# Fitting a minibinder to a GIY-YIG nuclease family protein

The surface covered by this 73-residue minibinder includes the target's N-terminal segment, an exposed strand, and a helix end with its adjoining loop. The target, a GIY-YIG nuclease family protein, offers a mixture of charged side chains, nonpolar patches and free backbone groups here. All structures and binding changes described below come from a computational model, not from experiment.

Target sequence: MRFLRMEGPYNLNSETLKAKVTLTSPGNYAIGRESEKGKFLVGYIGRSDSDVRARLESWISKTKWTHFKFSYAASPQAAFEKECDNFHDFDPPDNFTHPERPEGTNWSCPCCKIFG

Starting binder: MSPEFRALAYGIAKIVIGPGVTPKDSDAILEREVRRIAEETFKVKLSESEVKEIVEFIKENYDEILDKFLENN

Folding the sequences together gives this model.
């Protein structure tokens, strides 16, 4: 229910991204912080349809969150569906809008009827 | 609290407590952060009474809101 099923948490910096996210692949990510209870606090969730490392790299200068988790996805559709699951599970403070599907797809959210 | 104001209070509360502000911080800190987030993120100027209402909302709902963001181990 409230599991990301991702690798991490790791410190969010370029050196760590290069060391830990070694494939160019679609994937999912969460950025956040460690809590004093030893749990990961999810601040923002997202995906990349092509390169999850590059997407995480773009956040480094733009966010106050200090850590990340990630997972590779078998396809862009799998990444979209997992992003929807994460959005609904965590209601993260920095996610203001529901994940978007790519133009021209008929994908639906596994958790709600936003796309019909 | 109206449903509309409660939705705003919830949105502000998430952004205030996510980085680590807690009900144990002083009222001055809580009020400053509520006002800052309302203005910067939501583009709303809050009255003094509205700020205090949202601070009380944070104090009353802190654990429930924080738990929503935490990954289970």
């Amino acid at each position: 229910m409230r599991f990301l099923r991702m690798e991490g948490p790791y410190n969010l910096n370029s050196e760590t991204l290069k060391a830990k996210v070694t494939l160019t692949s679609p994937g999912n990510y969460a950025i956040g912080r460690e809590s004093e209870k030893g749990k990961f606090l999810v601040g923002y969730i997202g995906r990349s349809d092509s390169d999850v490392r590059a997407r995480l790299e773009s956040w480094i200068s733009k966010t106050k969150w200090t850590h990340f988790k990630f997972s590779y996805a078998a396809s862009p559709q799998a990444a979209f569906e997992k992003e929807c699951d994460n959005f609904h599970d965590f209601d993260p403070p920095d996610n203001f809008t529901h994940p978007e599907r790519p133009e021209g797809t008929n994908w639906s959210c596994p958790c709600c009827k936003i796309f019909g | 609290m109206s449903p509309e104001f409660r939705a705003l209070a919830y949105g502000i509360a998430k952004i205030v407590i996510g980085p680590g502000v807690t009900p144990k911080d002083s009222d001055a800190i809580l009020e400053r952060e509520v006002r800052r987030i309302a203005e910067e993120t939501f583009k709303v100027k809050l009255s003094e009474s509205e700020v205090k209402e949202i601070v009380e909302f944070i104090k009353e709902n802190y654990d429930e809101i924080l738990d929503k963001f935490l990954e289970n181990n």

At the start, the binder's first two helices touch target Arg33, Asp91, Pro93 and Phe96. The end of its third helix and its tail make backbone hydrogen bonds with target Arg2, Phe40 and Val42. Each mutant is built from and compared with the template, the best design so far.

## 1. Positions 69 and 71

What happens with valine in place of Phe69, in the third helix, and lysine in place of Glu71, in the tail?

Prediction: The mutant is far inferior by the score and has no reliable pose. Phe69 rests on target Leu41, Asp91 and Pro93 in the template, while Glu71 forms a salt bridge with target Lys69. Reversing that charge may cause repulsion, but the two changes cannot be separated.

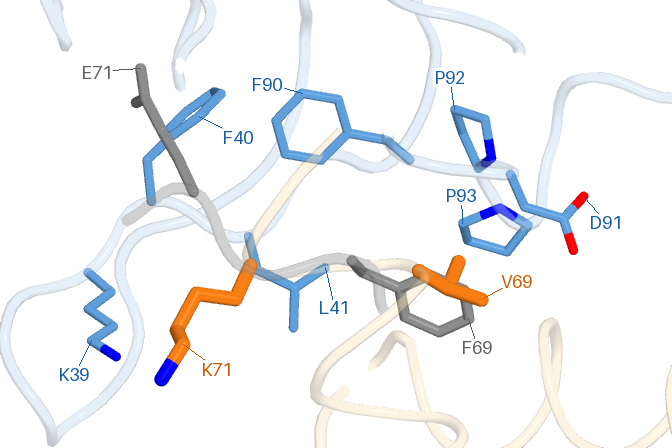
Valine in place of Phe69 and lysine in place of Glu71, overlaid on the template's pose near target Leu41 and Phe90, with old side chains gray, new ones orange and target residues blue. Dashes in these pictures mark polar contacts in a single prediction; the description keeps to bonds found in a majority of the models.

## 2. Position 71

What about aspartate in place of Glu71?

Prediction: Predicted affinity rises, and this becomes the template. The shorter acid keeps the salt bridge to target Lys69 and the hydrogen bonds to the backbone of target Leu4 and Phe40. Its packing shifts from target Phe3 to Phe40, perhaps a better fit. Elsewhere, binder Pro19 gains contact with target Lys64 and Trp65, while binder Phe69 loses some packing.

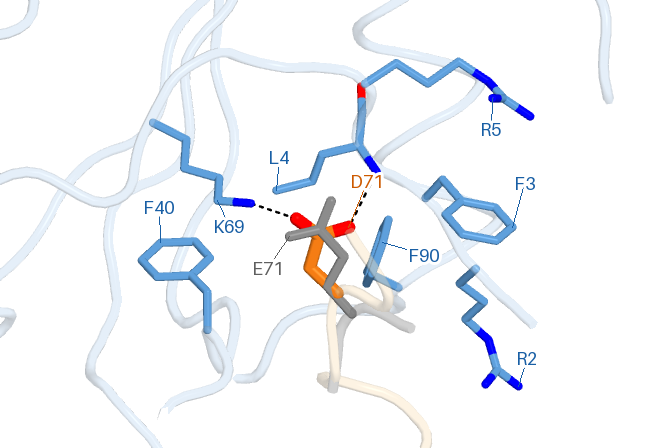
Aspartate in place of Glu71, with target Leu4, Phe40 and Lys69.

## 3. Positions 71 and 72

How does the tail respond to methionine in place of Asp71 and glutamine in place of Asn72?

Prediction: The predicted effect is strongly negative, and the binder cannot be placed with confidence. Methionine cannot reproduce the salt bridge to target Lys69, and glutamine might disturb the hydrogen bonds Asn72 makes with target Arg2. Either could be responsible.

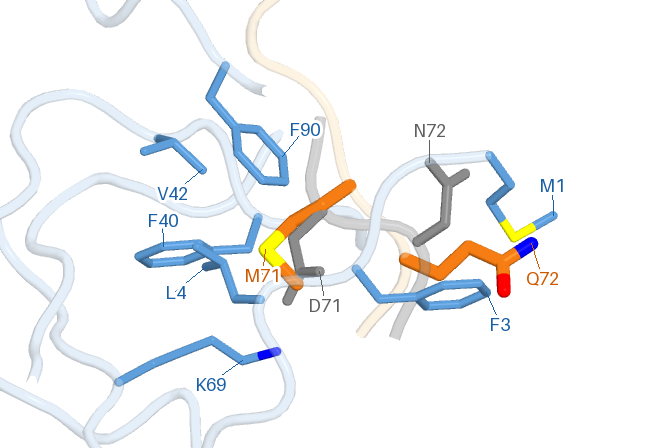
Methionine in place of Asp71 and glutamine in place of Asn72, with target Met1, Phe3 and Lys69.

## 4. Position 73

What does aspartate in place of Asn73 do at the binder's tip?

Prediction: The mutant is superior by the score and is carried forward. Asparagine only grazes target Phe3, Met6 and Lys69, whereas aspartate hydrogen-bonds to the backbone of target Arg5 and Met6, probably securing the tail.

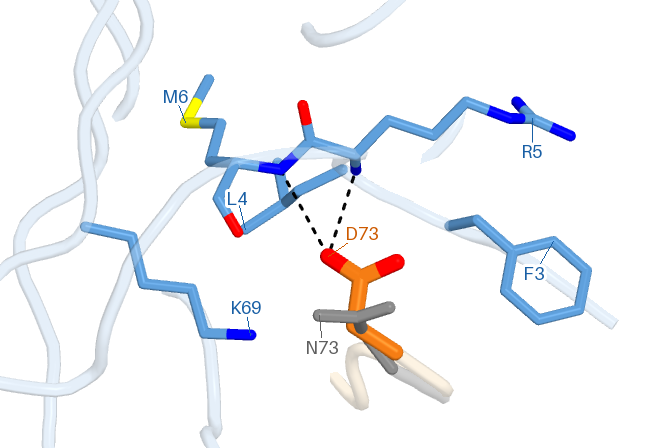
Aspartate in place of Asn73, with target Arg5, Met6 and Lys69.

## 5. Position 69

How does arginine in place of Phe69 fare?

Prediction: Predicted affinity falls sharply. Arginine keeps the backbone bond to target Val42 and the packing on target Pro93, and adds a salt bridge and hydrogen bond to target Asp91. However, binder Lys14 loses its bond to that residue's backbone, and binder Pro19 loses its packing. The arginine may compete with Lys14 at a site better suited to a nonpolar group.

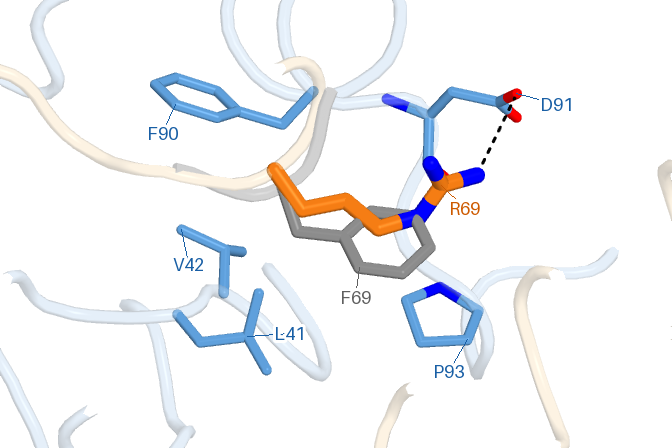
Arginine in place of Phe69, with target Val42, Asp91 and Pro93.

## 6. Positions 25 and 69

What follows from phenylalanine in place of Asp25, in a loop, and leucine in place of Phe69?

Prediction: The pair is predicted to be advantageous, and both changes join the template. Leucine adds packing on target Leu41 while retaining target Val42 and Pro93. Binder Asp67 and Asn72 gain bonds to target Lys37 and Lys39 respectively, though binder Tyr10 and Pro19 lose contacts. Position 25 has no lasting target contact before or after, so leucine seems the likelier cause, but no mutant isolates it.

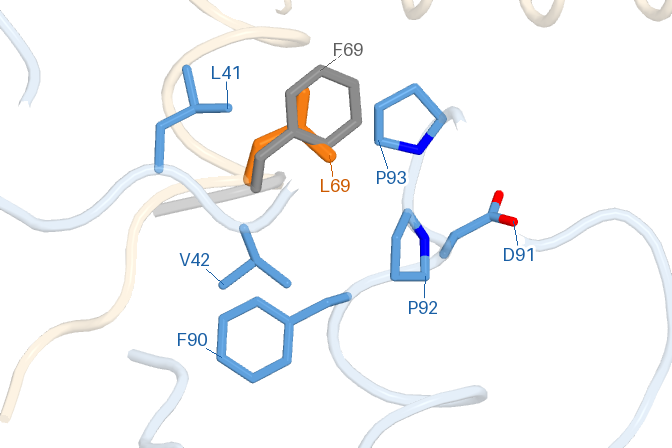
Leucine in place of Phe69, with target Leu41, Val42 and Pro93.

## 7. Positions 16 and 62

What of glycine in place of Val16, in the first helix, with arginine in place of Tyr62, in the third?

Prediction: The combination is predicted to be highly damaging. Neither position steadily touches the target, yet binder Asp67, Leu69 and Asn72 lose their respective contacts with target Lys37, Leu41 and Lys39. Binder Leu66 meets target Leu41 instead, suggesting a shifted third helix.

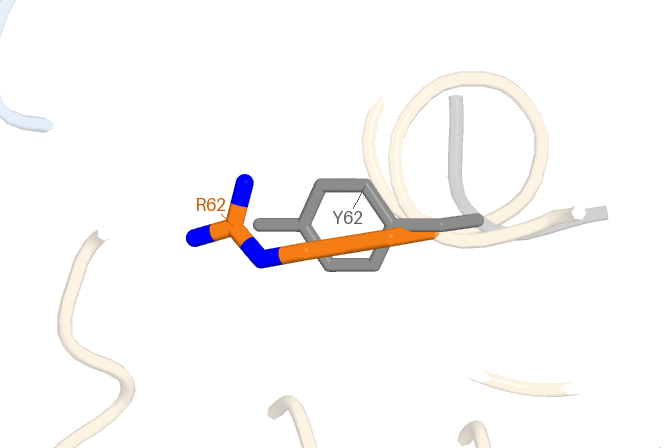
Arginine in place of Tyr62, with no target residue close enough to draw.

## 8. Position 62

What does arginine in place of Tyr62 do alone?

Prediction: Predicted affinity again drops steeply, so this change is sufficient for a large loss. The same contacts disappear, although position 62 stays off the interface. Tyrosine may support the binder's own fold in a way arginine cannot.

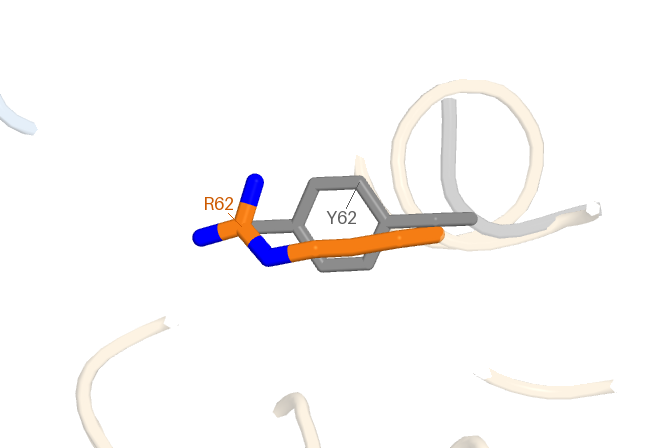
Arginine in place of Tyr62, without nearby target residues.

## 9. Positions 7 and 62

And if lysine in place of Ala7, in the first helix, accompanies arginine in place of Tyr62?

Prediction: This mutant is also far inferior by the score. Position 7 makes no steady target contact with either side chain, and the same losses recur, pointing to the shared arginine.

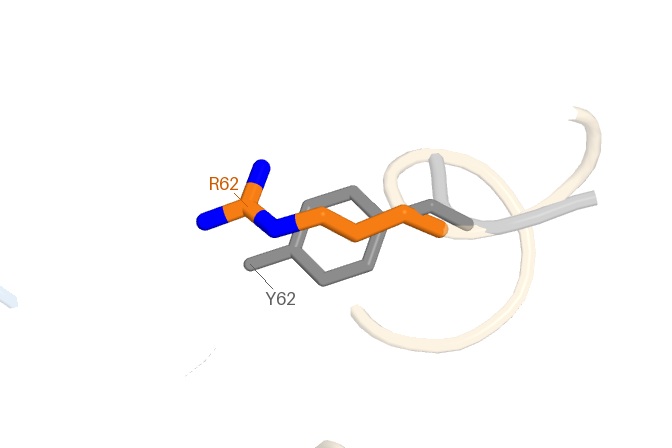
Arginine in place of Tyr62, with no target residue in view.

## 10. Position 65

What comes of methionine in place of Ile65, in the third helix?

Prediction: The predicted effect is neutral, and the template stays. Neither side chain engages the target consistently. Small packing gains elsewhere may offset a lost backbone hydrogen bond from binder Ile17 to target Arg33.

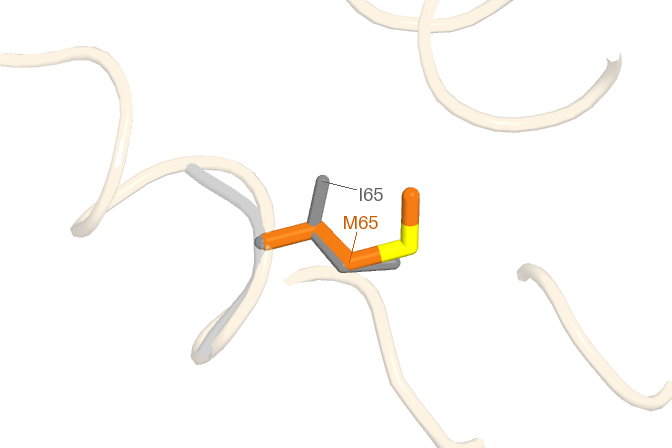
Methionine in place of Ile65, with no target residue near enough to show.

## 11. Position 19

How does aspartate in place of Pro19 behave at the end of the first helix?

Prediction: The predicted effect is positive, giving a new template. Proline merely brushes target Arg33 and Trp65, while aspartate forms a salt bridge with target Lys64, a plausible source of the gain. Binder Tyr10, Phe42 and Lys68 also pick up contacts with target Asp91, Phe96 and Phe90, respectively.

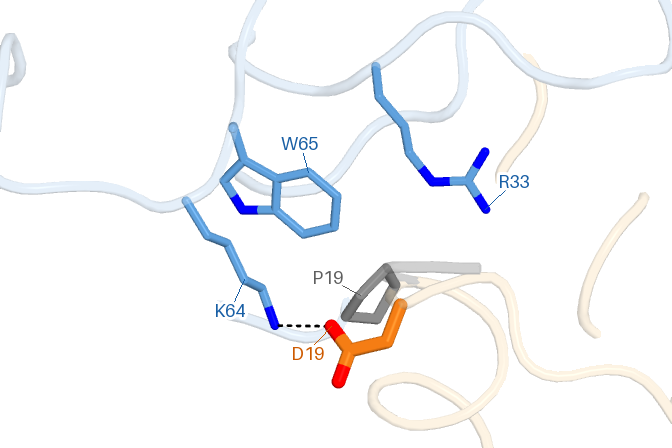
Aspartate in place of Pro19, with target Arg33, Lys64 and Trp65.

## 12. Position 67

What is the effect of glutamate in place of Asp67, in the third helix?

Prediction: The change is predicted to be tolerated, but is not kept. Both acids only skim target Arg2, so the extra length appears to add nothing.

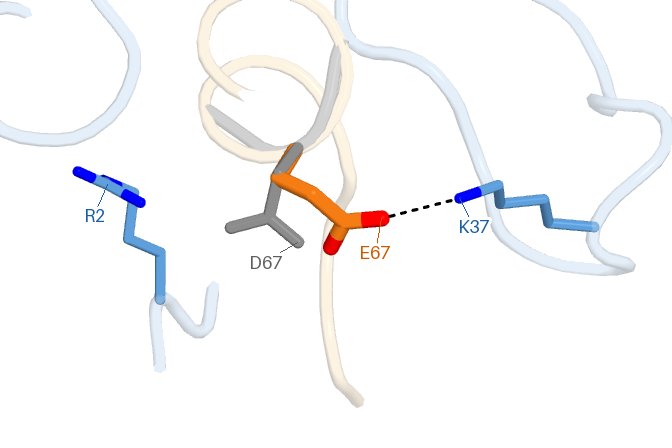
Glutamate in place of Asp67, with target Arg2 and Lys37.

## 13. Position 70

What happens with lysine in place of Leu70, where the tail begins?

Prediction: Predicted affinity falls greatly. Leucine lies against target Lys37, Lys39 and Leu41, but lysine retains only Leu41, and binder Leu66, Leu69 and Asn72 lose contacts too. The target's lysines probably repel an added positive charge while accepting leucine against their hydrocarbon stems.

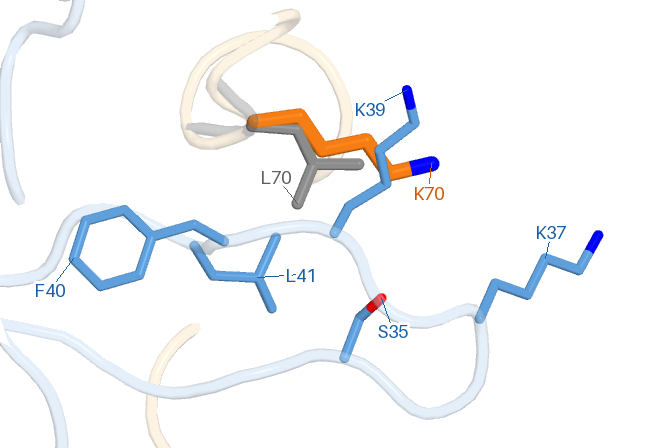
Lysine in place of Leu70, with target Lys37, Lys39 and Leu41.

## 14. Position 17

How does the first helix take valine in place of Ile17?

Prediction: The mutant is about level by the score, so isoleucine stays. The hydrogen bond to target Arg33 uses the binder's backbone and survives the smaller side chain. Binder Ile15 loses contact with target Pro93 at no evident cost.

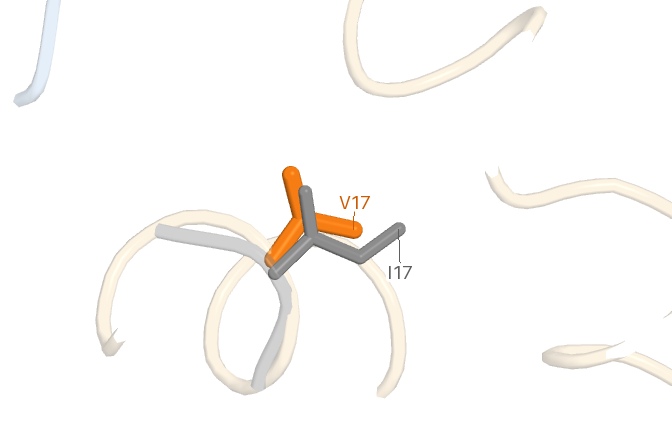
Valine in place of Ile17, with no target residue drawn.

## 15. Position 68

What about arginine in place of Lys68, in the third helix?

Prediction: Predicted affinity is essentially unchanged, and lysine is retained. Arginine preserves the existing contacts, adding a salt bridge to target Asp91 and a hydrogen bond to the backbone of target His88. Both side chains sit near the like charge of target Arg2. The contacts do not explain why the added bonds bring no gain.

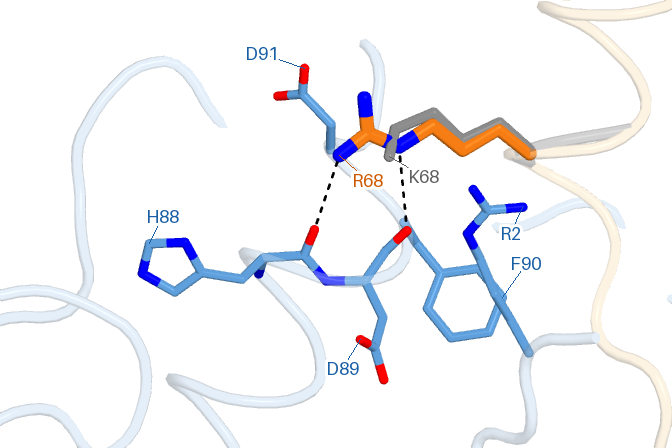
Arginine in place of Lys68, with target Arg2, His88 and Asp91.

## 16. Position 10

What does phenylalanine in place of Tyr10 do in the first helix?

Prediction: It is predicted to be tolerated, leaving the template as it is. Removing the hydroxyl removes a hydrogen bond to target Asp91, and binder Lys68 slips off target Phe90. Neither contact seems essential.

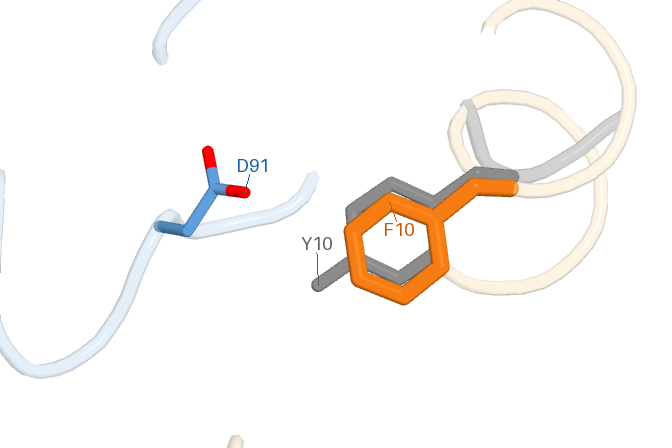
Phenylalanine in place of Tyr10, with target Asp91.

## 17. Position 71

How does tyrosine in place of Asp71 fare?

Prediction: The change is predicted to be severely damaging, and no dependable pose emerges. Tyrosine lacks the charge to pair with target Lys69, and its ring may be too bulky for the space among target Leu4, Phe40 and Phe90.

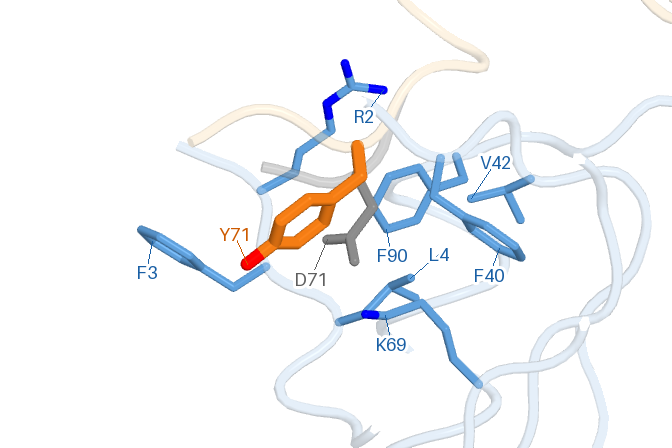
Tyrosine in place of Asp71, with target Leu4, Phe40, Lys69 and Phe90.

## The resulting design

The best design is mutant 11, far superior to the start by the score. It carries aspartate in place of each of Pro19, Glu71 and Asn73, phenylalanine in place of Asp25, and leucine in place of Phe69.

Final binder: MSPEFRALAYGIAKIVIGDGVTPKFSDAILEREVRRIAEETFKVKLSESEVKEIVEFIKENYDEILDKLLDND

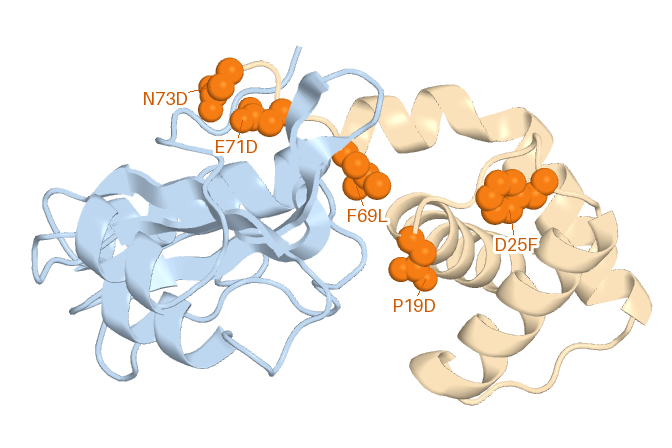
The whole final complex, with the target pale blue, the binder pale orange and side chains that differ from the start as orange spheres.

## What this target wants

The predictions favor a binder whose residues 69 to 73 hydrogen-bond to the target's backbone and bring acids to its basic surface. Position 71 does best with a short acid facing target Lys69, and aspartate at 73 adds bonds to the target's N-terminal segment. Another aspartate, at binder position 19, pairs with target Lys64.

Nonpolar side chains are favored at binder positions 69 and 70, where leucines cover target Leu41 and its surroundings. Tyrosine is preferred to arginine at 62, despite lying off the interface. Conservative changes at 10, 17, 65, 67 and 68 make little predicted difference.

The predictions argue against positive charge at binder positions 62, 69 or 70, even when it creates a salt bridge, and against giving up the acid at 71.